Scientist: The target is RQC P-site tRNA stabilizing factor, possibly a single domain of it: MRLDKFLKVSRLIKRRTLAKEVCDGGGVEVNRRPAKASTEVKPGDVLTLKLGNRWQTVEVLATPEHIAANQARETYRVLAEGQAENPEK

The starting antibody Fv, numbered sequentially along each chain, is: VH: QVQLVQSGAEVRKPGASTKVSCKASGYTLTSGQFHWVRQAPGQGLEWMGIIGILLGKATYAQKLQGRVTMTRDTSTSTVYMELSSLRSEDTAVYYCARDEIDERTGLSYILYWGQGTLVTVSS VL: QSVLTQPSSVSGTPGQRVTISCSGSSSNIGIASVNWYQQLPGTAPKLLIYGNNKRPSGVPDRFSGSKSGTSASLAISGLQSEDEADYYCAAVDVSLNEDVFGGGTKLTVL

Computed backbone of the complex, before any changes:
Amino acid sequence: MRLDKFLKVSRLIKRRTLAKEVCDGGGVEVNRRPAKASTEVKPGDVLTLKLGNRWQTVEVLATPEHIAANQARETYRVLAEGQAENPEK
Amino acid sequence: QVQLVQSGAEVRKPGASTKVSCKASGYTLTSGQFHWVRQAPGQGLEWMGIIGILLGKATYAQKLQGRVTMTRDTSTSTVYMELSSLRSEDTAVYYCARDEIDERTGLSYILYWGQGTLVTVSS
Amino acid sequence: QSVLTQPSSVSGTPGQRVTISCSGSSSNIGIASVNWYQQLPGTAPKLLIYGNNKRPSGVPDRFSGSKSGTSASLAISGLQSEDEADYYCAAVDVSLNEDVFGGGTKLTVL
């Protein structure tokens, strides 16, 4: 599944256009590599998201084409979170 | 309070399969993530994989890929782990465990553990 | 051959403070939070610390966790005889796409 689509489906980023902007602005890494909106994601992949002064690291658990908003949290699990800067670097 | 109750101890021969069950007690299993973790006698904990209940999607440890299958049955509130082509080194206590979510931060972490199931592989 | 390295054993006397180290890499502790588990003999593991330094309900505040770079530490203050157990660190490793455990540390209360 495209990264920008996954971010919308999972509700990690609610609008696909915003998800594309965040990806293309360097706000997302997939498995510690900078990613584009078109980057393929699959279950087991780890995403690091930077949104403003917040960041989080999530593992992709599933990539369904469609999911209800109240079930979207089942598509990922959160591995780490924080503010200001990614703790890796 | 969540309780995870596992099936009883098993003895298997090399080359056979085993299927361990883990029943969630006190609620209907509709969501969440479950792990399987094993521990060989006198050894440490080894992660085997994770399964999501809603979508039934599983991810396995690479060492076990091709031999392990995790499934769920929401009608009986039960998750399963099946390990095939058993070897003596598969002798272990097998634990199921469930994630919880910290609502303040969104963090996922393993909180609830089953009692463990001893699987012995001997000829 | 654990991905996360812990000392095989540590010891202390009642009332003392002990620490248990956990050494990983940029592919695990460096990017994911660390959890700690206590395992009493003959029982299932029990969560002590999640999110590097957070205690779940019911865990005494004498248990604390920390993380710096690619290493983590569990501290136990006011050591009690009931703390004699095995302790495991855990994190997700993004290169393996797996959860990984340390090899475990046996804590002896003298």

Colleague: Every structure and binding outcome here is computed, not measured.

Scientist: VL I31A shortens a CDR-L1 isoleucine that rests against target Arg32. Would you estimate that it improves, impairs or maintains binding?

Colleague: It is predicted to maintain binding, so the starting design remains our template. The alanine leaves Arg32 and only grazes target Thr57 and Ala80, which suggests the isoleucine's contact contributes little.

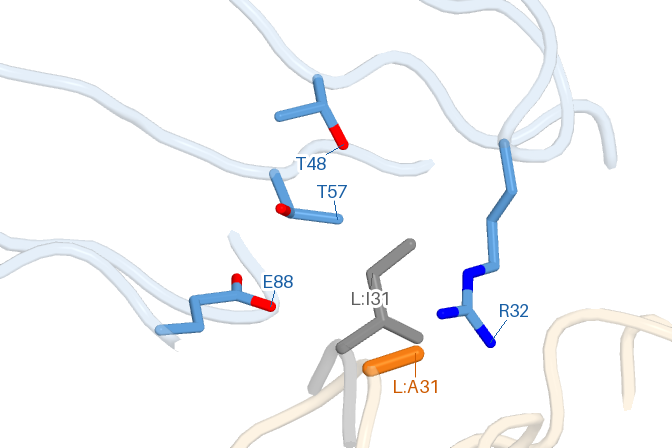
VL I31A, with the old side chain gray, the new one orange, and target Arg32, Thr48, Thr57 and Glu88 blue. Dashes in these pictures mark polar contacts in a single prediction; the discussion ignores those that don't recur across predictions.

Scientist: VH Asp99, in CDR-H3, scarcely reaches target Arg77. How would you characterise the outcome of D99E?

Colleague: Improved predicted binding, and this mutant becomes the template. The glutamate forms a salt bridge with Arg77, and VH Ser108 gains a hydrogen bond to the backbone of target Val78. The extra methylene probably brings the negative charge within reach of the arginine.

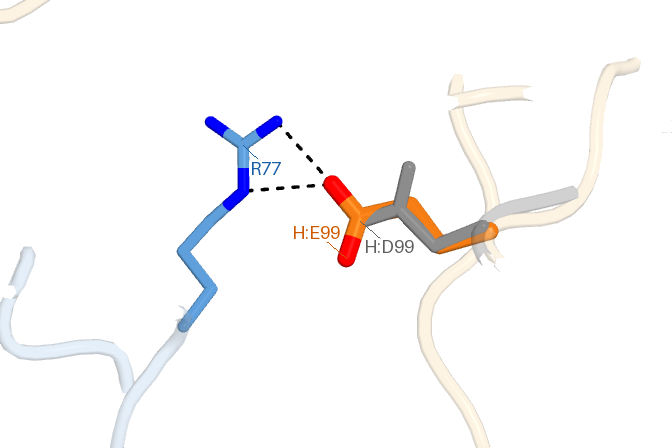
VH D99E beside target Arg77.

Scientist: VL Ser26, in CDR-L1, hydrogen-bonds to target Arg32 through both backbone and side chain. What would you anticipate from S26Y?

Colleague: A large predicted decline. The tyrosine lies against Arg32 and hydrogen-bonds to it, but the backbone bond disappears, as does VL Val94's contact with that arginine. The ring may displace Arg32 from a more favorable position.

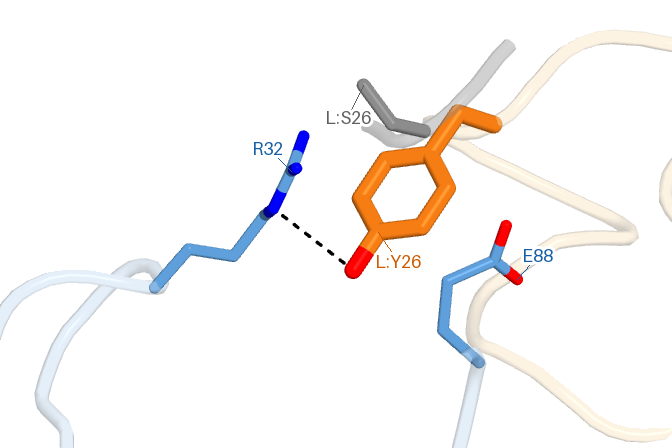
VL S26Y with target Arg32 and Glu88.

Scientist: VH Ser108, in CDR-H3, hydrogen-bonds to target Arg73, touches Arg77, and holds the Val78 backbone through its own backbone and hydroxyl. If the template acquires S108R, which way does binding move?

Colleague: Sharply downward, by prediction. The arginine reaches the backbone of target Arg73 and Tyr76, and VH Glu103 gains a salt bridge with Arg73, but the bonds to Val78 are gone. Pairing with that target strand seems to be worth more than the replacements.

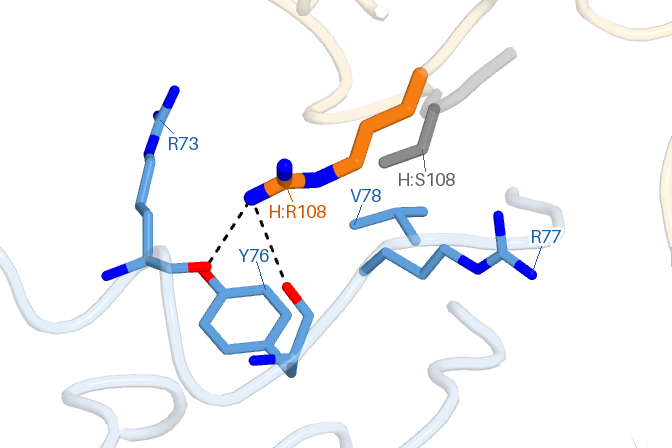
VH S108R among target Arg73, Tyr76, Arg77 and Val78.

Scientist: VL Ser33, in CDR-L1, bonds through backbone and hydroxyl to the backbone of target Leu79. Does S33L make the binder stickier?

Colleague: No, it is predicted to be far less sticky. The mutant has no reliable modelled pose, so its contacts are unknown. Leucine lacks the hydroxyl and may be too bulky for such a close approach to the strand.

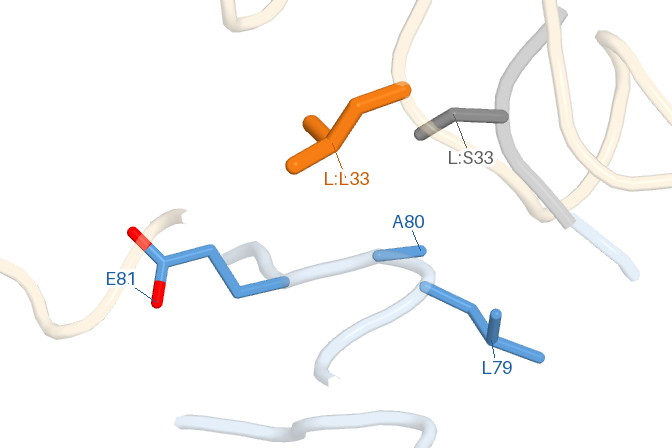
VL S33L with target Leu79, Ala80 and Glu81.

Scientist: VH S108T adds a methyl group to the serine that contacts target Arg73, Arg77 and Val78. What happens to binding?

Colleague: It is expected to go down, though less than with arginine. Threonine keeps the Val78 bonds and the Arg77 contact but loses the hydrogen bond to Arg73. Even a small branch may fit awkwardly here.

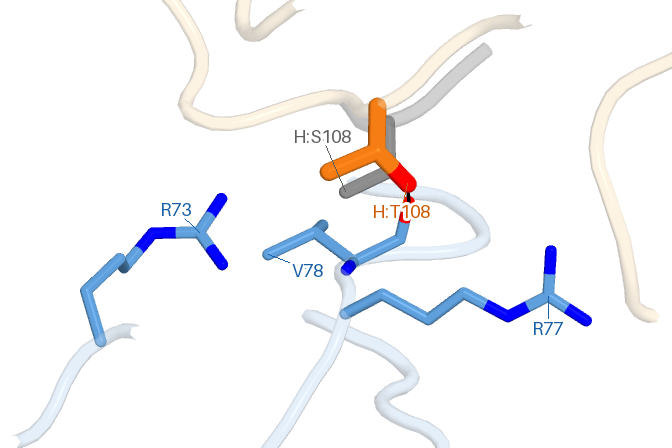
VH S108T with target Arg73, Arg77 and Val78.

Scientist: VH Thr105, in CDR-H3, sits against target Glu81. Do you estimate that T105E improves, impairs or maintains binding?

Colleague: It impairs predicted binding. The new glutamate still touches Glu81, putting like charges close together, and their repulsion is the probable cost.

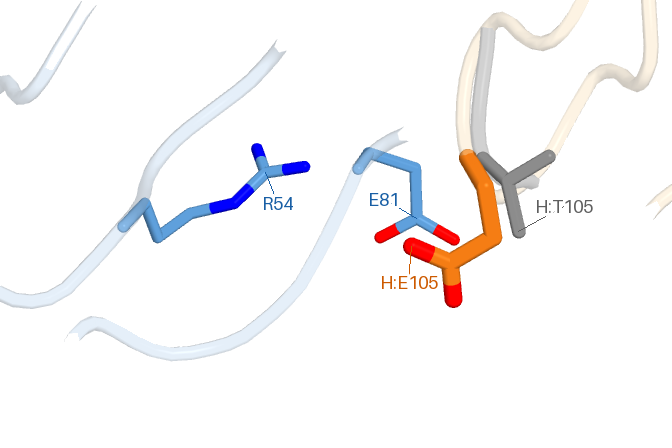
VH T105E with target Arg54 and Glu81.

Scientist: VH Gly52, in CDR-H2, has no stable contact with the target. How would you characterise G52L?

Colleague: Computed binding improves, so G52L joins VH D99E in the template. The leucine nestles against target Leu61 and Glu74, while the backbones of VH Ile53 and Leu54 gain hydrogen bonds to Glu74. VH Gln33 trades its bond to Glu74 for one to the target Arg73 backbone, and some nearby packing is lost. Filling unused space beside the hydrophobic Leu61 plausibly outweighs that loss.

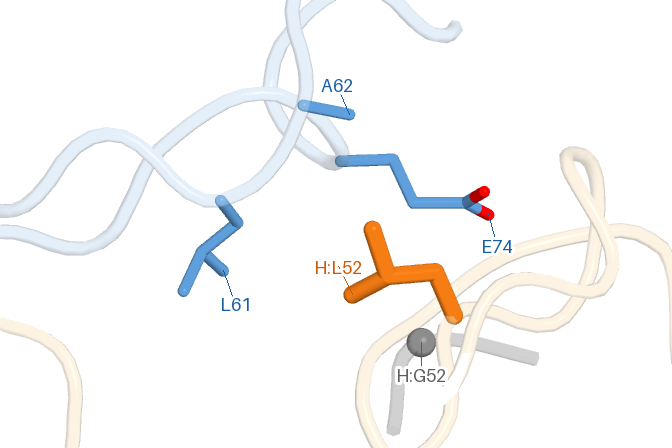
VH G52L with target Leu61, Ala62 and Glu74.

Scientist: What would you anticipate from VH T105Y, which replaces the threonine against target Glu81 with an aromatic residue?

Colleague: Essentially no predicted change, so the threonine stays. Tyrosine keeps the Glu81 contact. Since a large neutral residue is tolerated, glutamate's problem was probably charge rather than size.

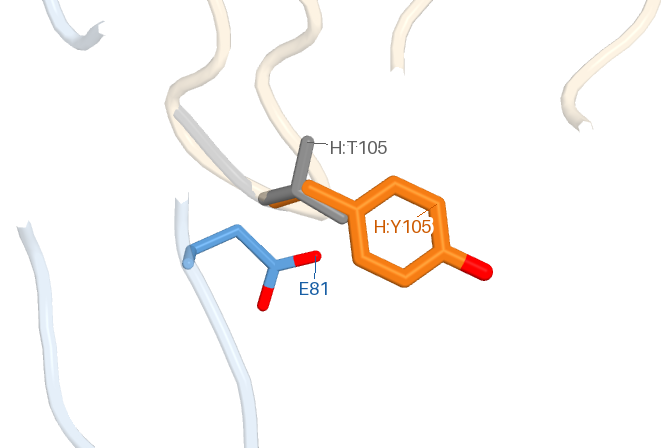
VH T105Y beside target Glu81.

Scientist: VH Leu107, in CDR-H3, lies against target Ala80 and Glu81. Suppose the template acquires L107P: where does binding go?

Colleague: Steeply downward in the prediction. Proline touches Glu81 but not Ala80, and VH Thr105 loses its own contact with Glu81. Proline's shorter reach and constrained backbone may both compromise the loop's fit.

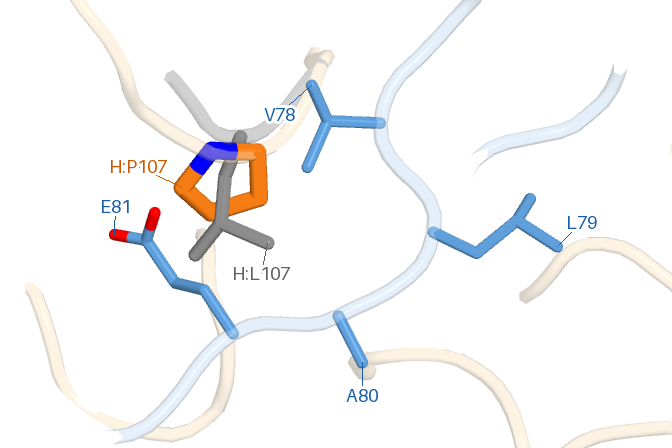
VH L107P along target Val78, Leu79, Ala80 and Glu81.

Scientist: VH Gln33, in CDR-H1, touches target Leu61 and hydrogen-bonds to the backbone of Arg73 and Tyr76. Is the Q33R mutant stickier?

Colleague: No, it is modelled as about equally sticky and is not kept. Arginine retains Leu61 but gives up those bonds, and VH residues 52 to 54 lose contacts with target Glu74. VH Leu107 gains a contact with target Val78, though that hardly explains why the losses cost so little.

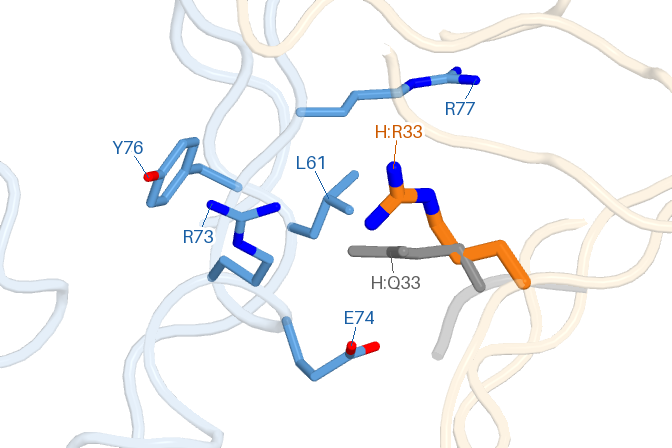
VH Q33R with target Leu61, Arg73, Glu74 and Tyr76.

Scientist: VH L107K puts a positive charge where leucine meets target Ala80 and Glu81. What happens to binding?

Colleague: It is predicted to fall a long way, and no dependable pose emerges. Lysine might look like a partner for Glu81, but the position seems to need leucine's nonpolar fit.

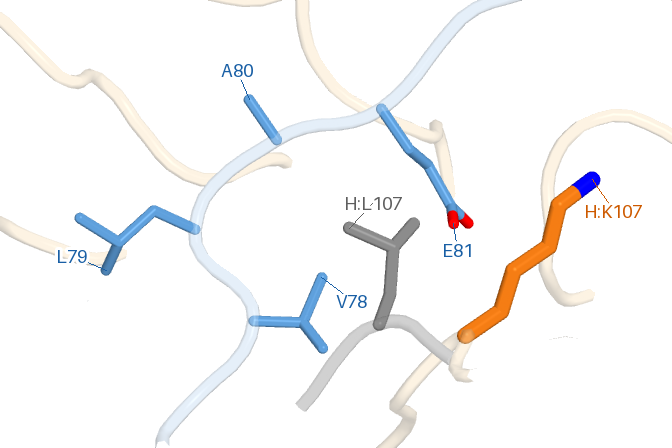
VH L107K with target Val78 through Glu81.

Scientist: VL Ala32, in CDR-L1, just brushes target Leu79 and Ala80. Would A32N improve, impair or maintain binding?

Colleague: It is expected to maintain binding, and the template keeps alanine. Asparagine hydrogen-bonds to target Thr57 and leans on Leu79. The new bond may only repay the cost of taking water away from the amide.

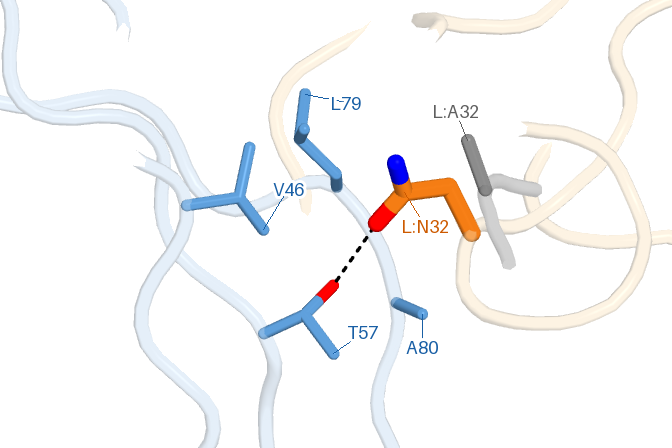
VL A32N with target Val46, Thr57, Leu79 and Ala80.

Scientist: VH L107W swaps the leucine on target Ala80 and Glu81 for tryptophan. How would you characterise that outcome?

Colleague: Severely impaired predicted binding, with no trustworthy pose to inspect. Taken with proline and lysine, it suggests that leucine's size and shape matter as well as its hydrophobicity.

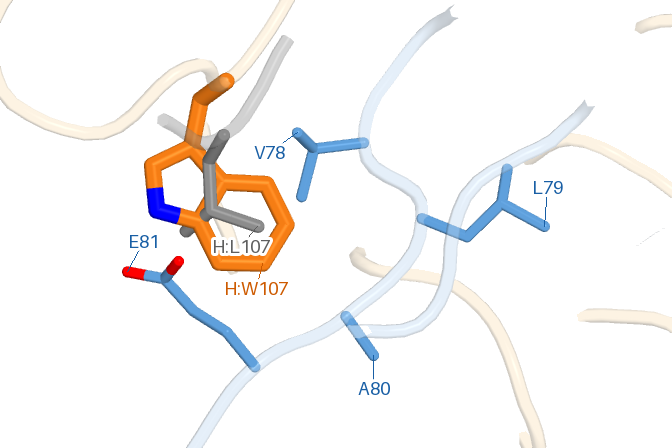
VH L107W with target Val78 through Glu81.

Scientist: VL S33Y replaces the serine bonded to the target Leu79 backbone with another hydroxyl-bearing residue. What do you anticipate?

Colleague: A large decline in computed binding. Tyrosine keeps the backbone pairing, spreads over target Leu79, Ala80 and Glu81, and hydrogen-bonds to Glu81. However, the hydroxyl bond to Leu79 goes, VH Leu107 loses Ala80 and Glu81, and VH Ser108 loses its backbone pairing with target Val78. The ring apparently gains its contacts by crowding CDR-H3 off the strand.

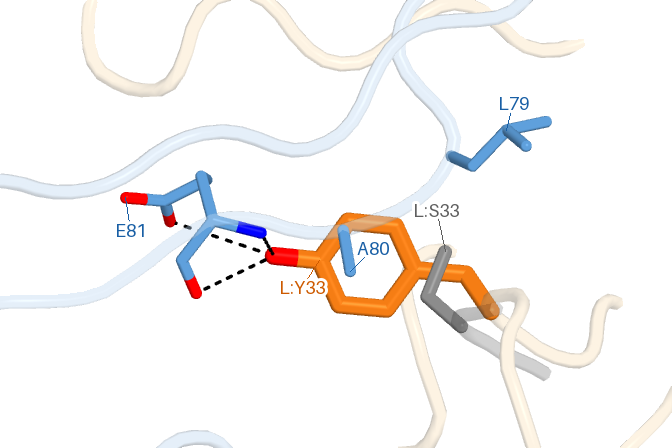
VL S33Y with target Leu79, Ala80 and Glu81.

Scientist: VH Gln33 still contacts target Leu61 and the backbone of Arg73 and Tyr76. If the template takes on Q33H, which direction does binding move?

Colleague: Upward, by prediction, and the mutation is carried forward. Histidine fits against target Leu61 and Glu74 and bonds to the Glu74 backbone instead, while VH Ile53 loses its bond to Glu74. A compact polar ring may suit this spot better than flexible glutamine or arginine.

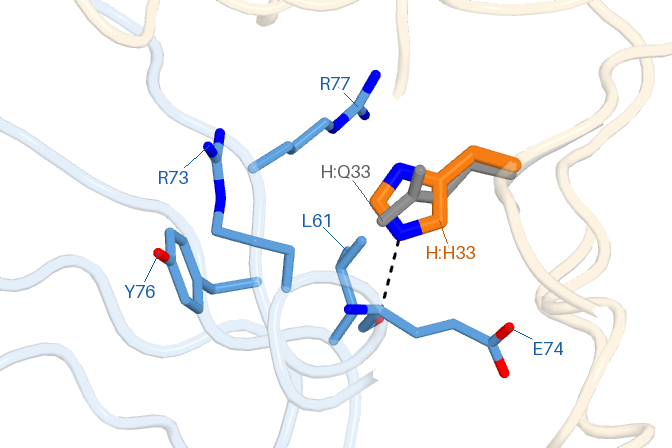
VH Q33H with target Leu61, Arg73, Glu74 and Tyr76.

Scientist: VH Leu54, in CDR-H2, touches target Ile67 and Gln71, and its backbone bonds to Glu74. Does L54S make the binder stickier?

Colleague: No, predicted stickiness is about the same, so leucine stays. Serine loses Ile67 but hydrogen-bonds to Gln71 and preserves the bond to Glu74. The polar gain may balance the hydrophobic loss.

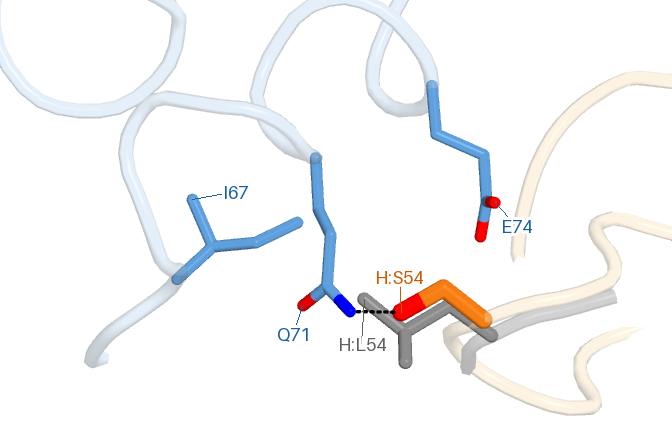
VH L54S with target Ile67, Gln71 and Glu74.

Scientist: VH Ile50, in CDR-H2, makes only glancing contact with target Leu61 and Arg77. What happens to binding in the I50Y mutant?

Colleague: It is predicted to go down. Tyrosine engages those residues no more closely. CDR-H2 gains contacts with target Glu74, but VH His33 loses its hold on that residue and VH Leu54 leaves target Ile67. The added bulk probably unsettles its neighbors.

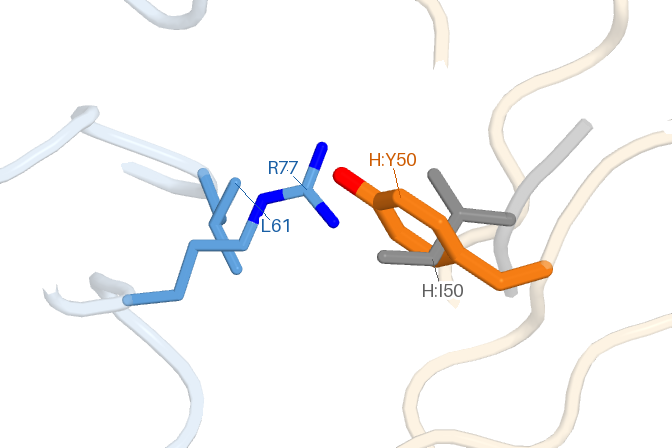
VH I50Y with target Leu61 and Arg77.

Scientist: Which design comes out best overall?

Colleague: The one carrying VH G52L+D99E+Q33H. It is predicted to bind far better than the start, and its interface is modelled with confidence. Its sequence is: VH: QVQLVQSGAEVRKPGASTKVSCKASGYTLTSGHFHWVRQAPGQGLEWMGIILILLGKATYAQKLQGRVTMTRDTSTSTVYMELSSLRSEDTAVYYCAREEIDERTGLSYILYWGQGTLVTVSS VL: QSVLTQPSSVSGTPGQRVTISCSGSSSNIGIASVNWYQQLPGTAPKLLIYGNNKRPSGVPDRFSGSKSGTSASLAISGLQSEDEADYYCAAVDVSLNEDVFGGGTKLTVL

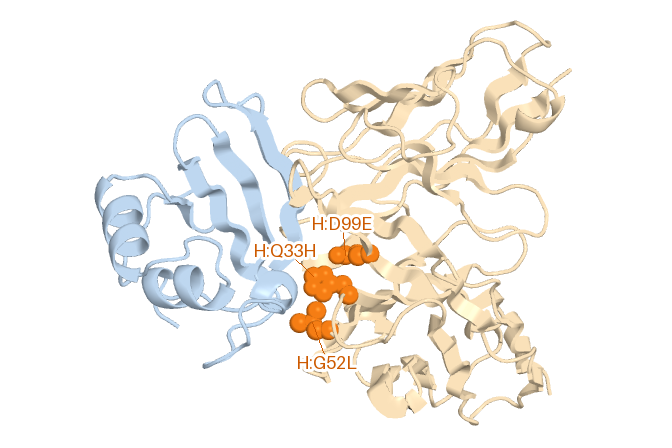
The final complex, with the target pale blue, the binder pale orange, and the side chains changed from the start as orange spheres.

Scientist: So what does this target want from a binder?

Colleague: The predictions favor close backbone pairing with the target strand at Val78 and Leu79, supplied by VH Ser108 and VL Ser33, whose small hydroxyl side chains also bond to it. Beside them, they favor leucine at VH 107 against target Ala80 and Glu81. Target Arg77 prefers an acid long enough to reach it, VH Glu99, alongside its salt bridge with VL Asp99. Around target Leu61 and Glu74, the preference is for a hydrophobic side chain at VH 52 and a compact polar ring at VH 33.

They disfavor enlarging the serines at VH 108, VL 33 and VL 26, putting proline, lysine or tryptophan at VH 107, adding a bulky ring at VH 50, or placing an acid at VH 105 next to target Glu81. VL 31, VL 32 and VH 54 tolerate the mutations tried without benefiting. Added contacts do not by themselves improve predicted binding, least of all when they come at the expense of the strand pairing.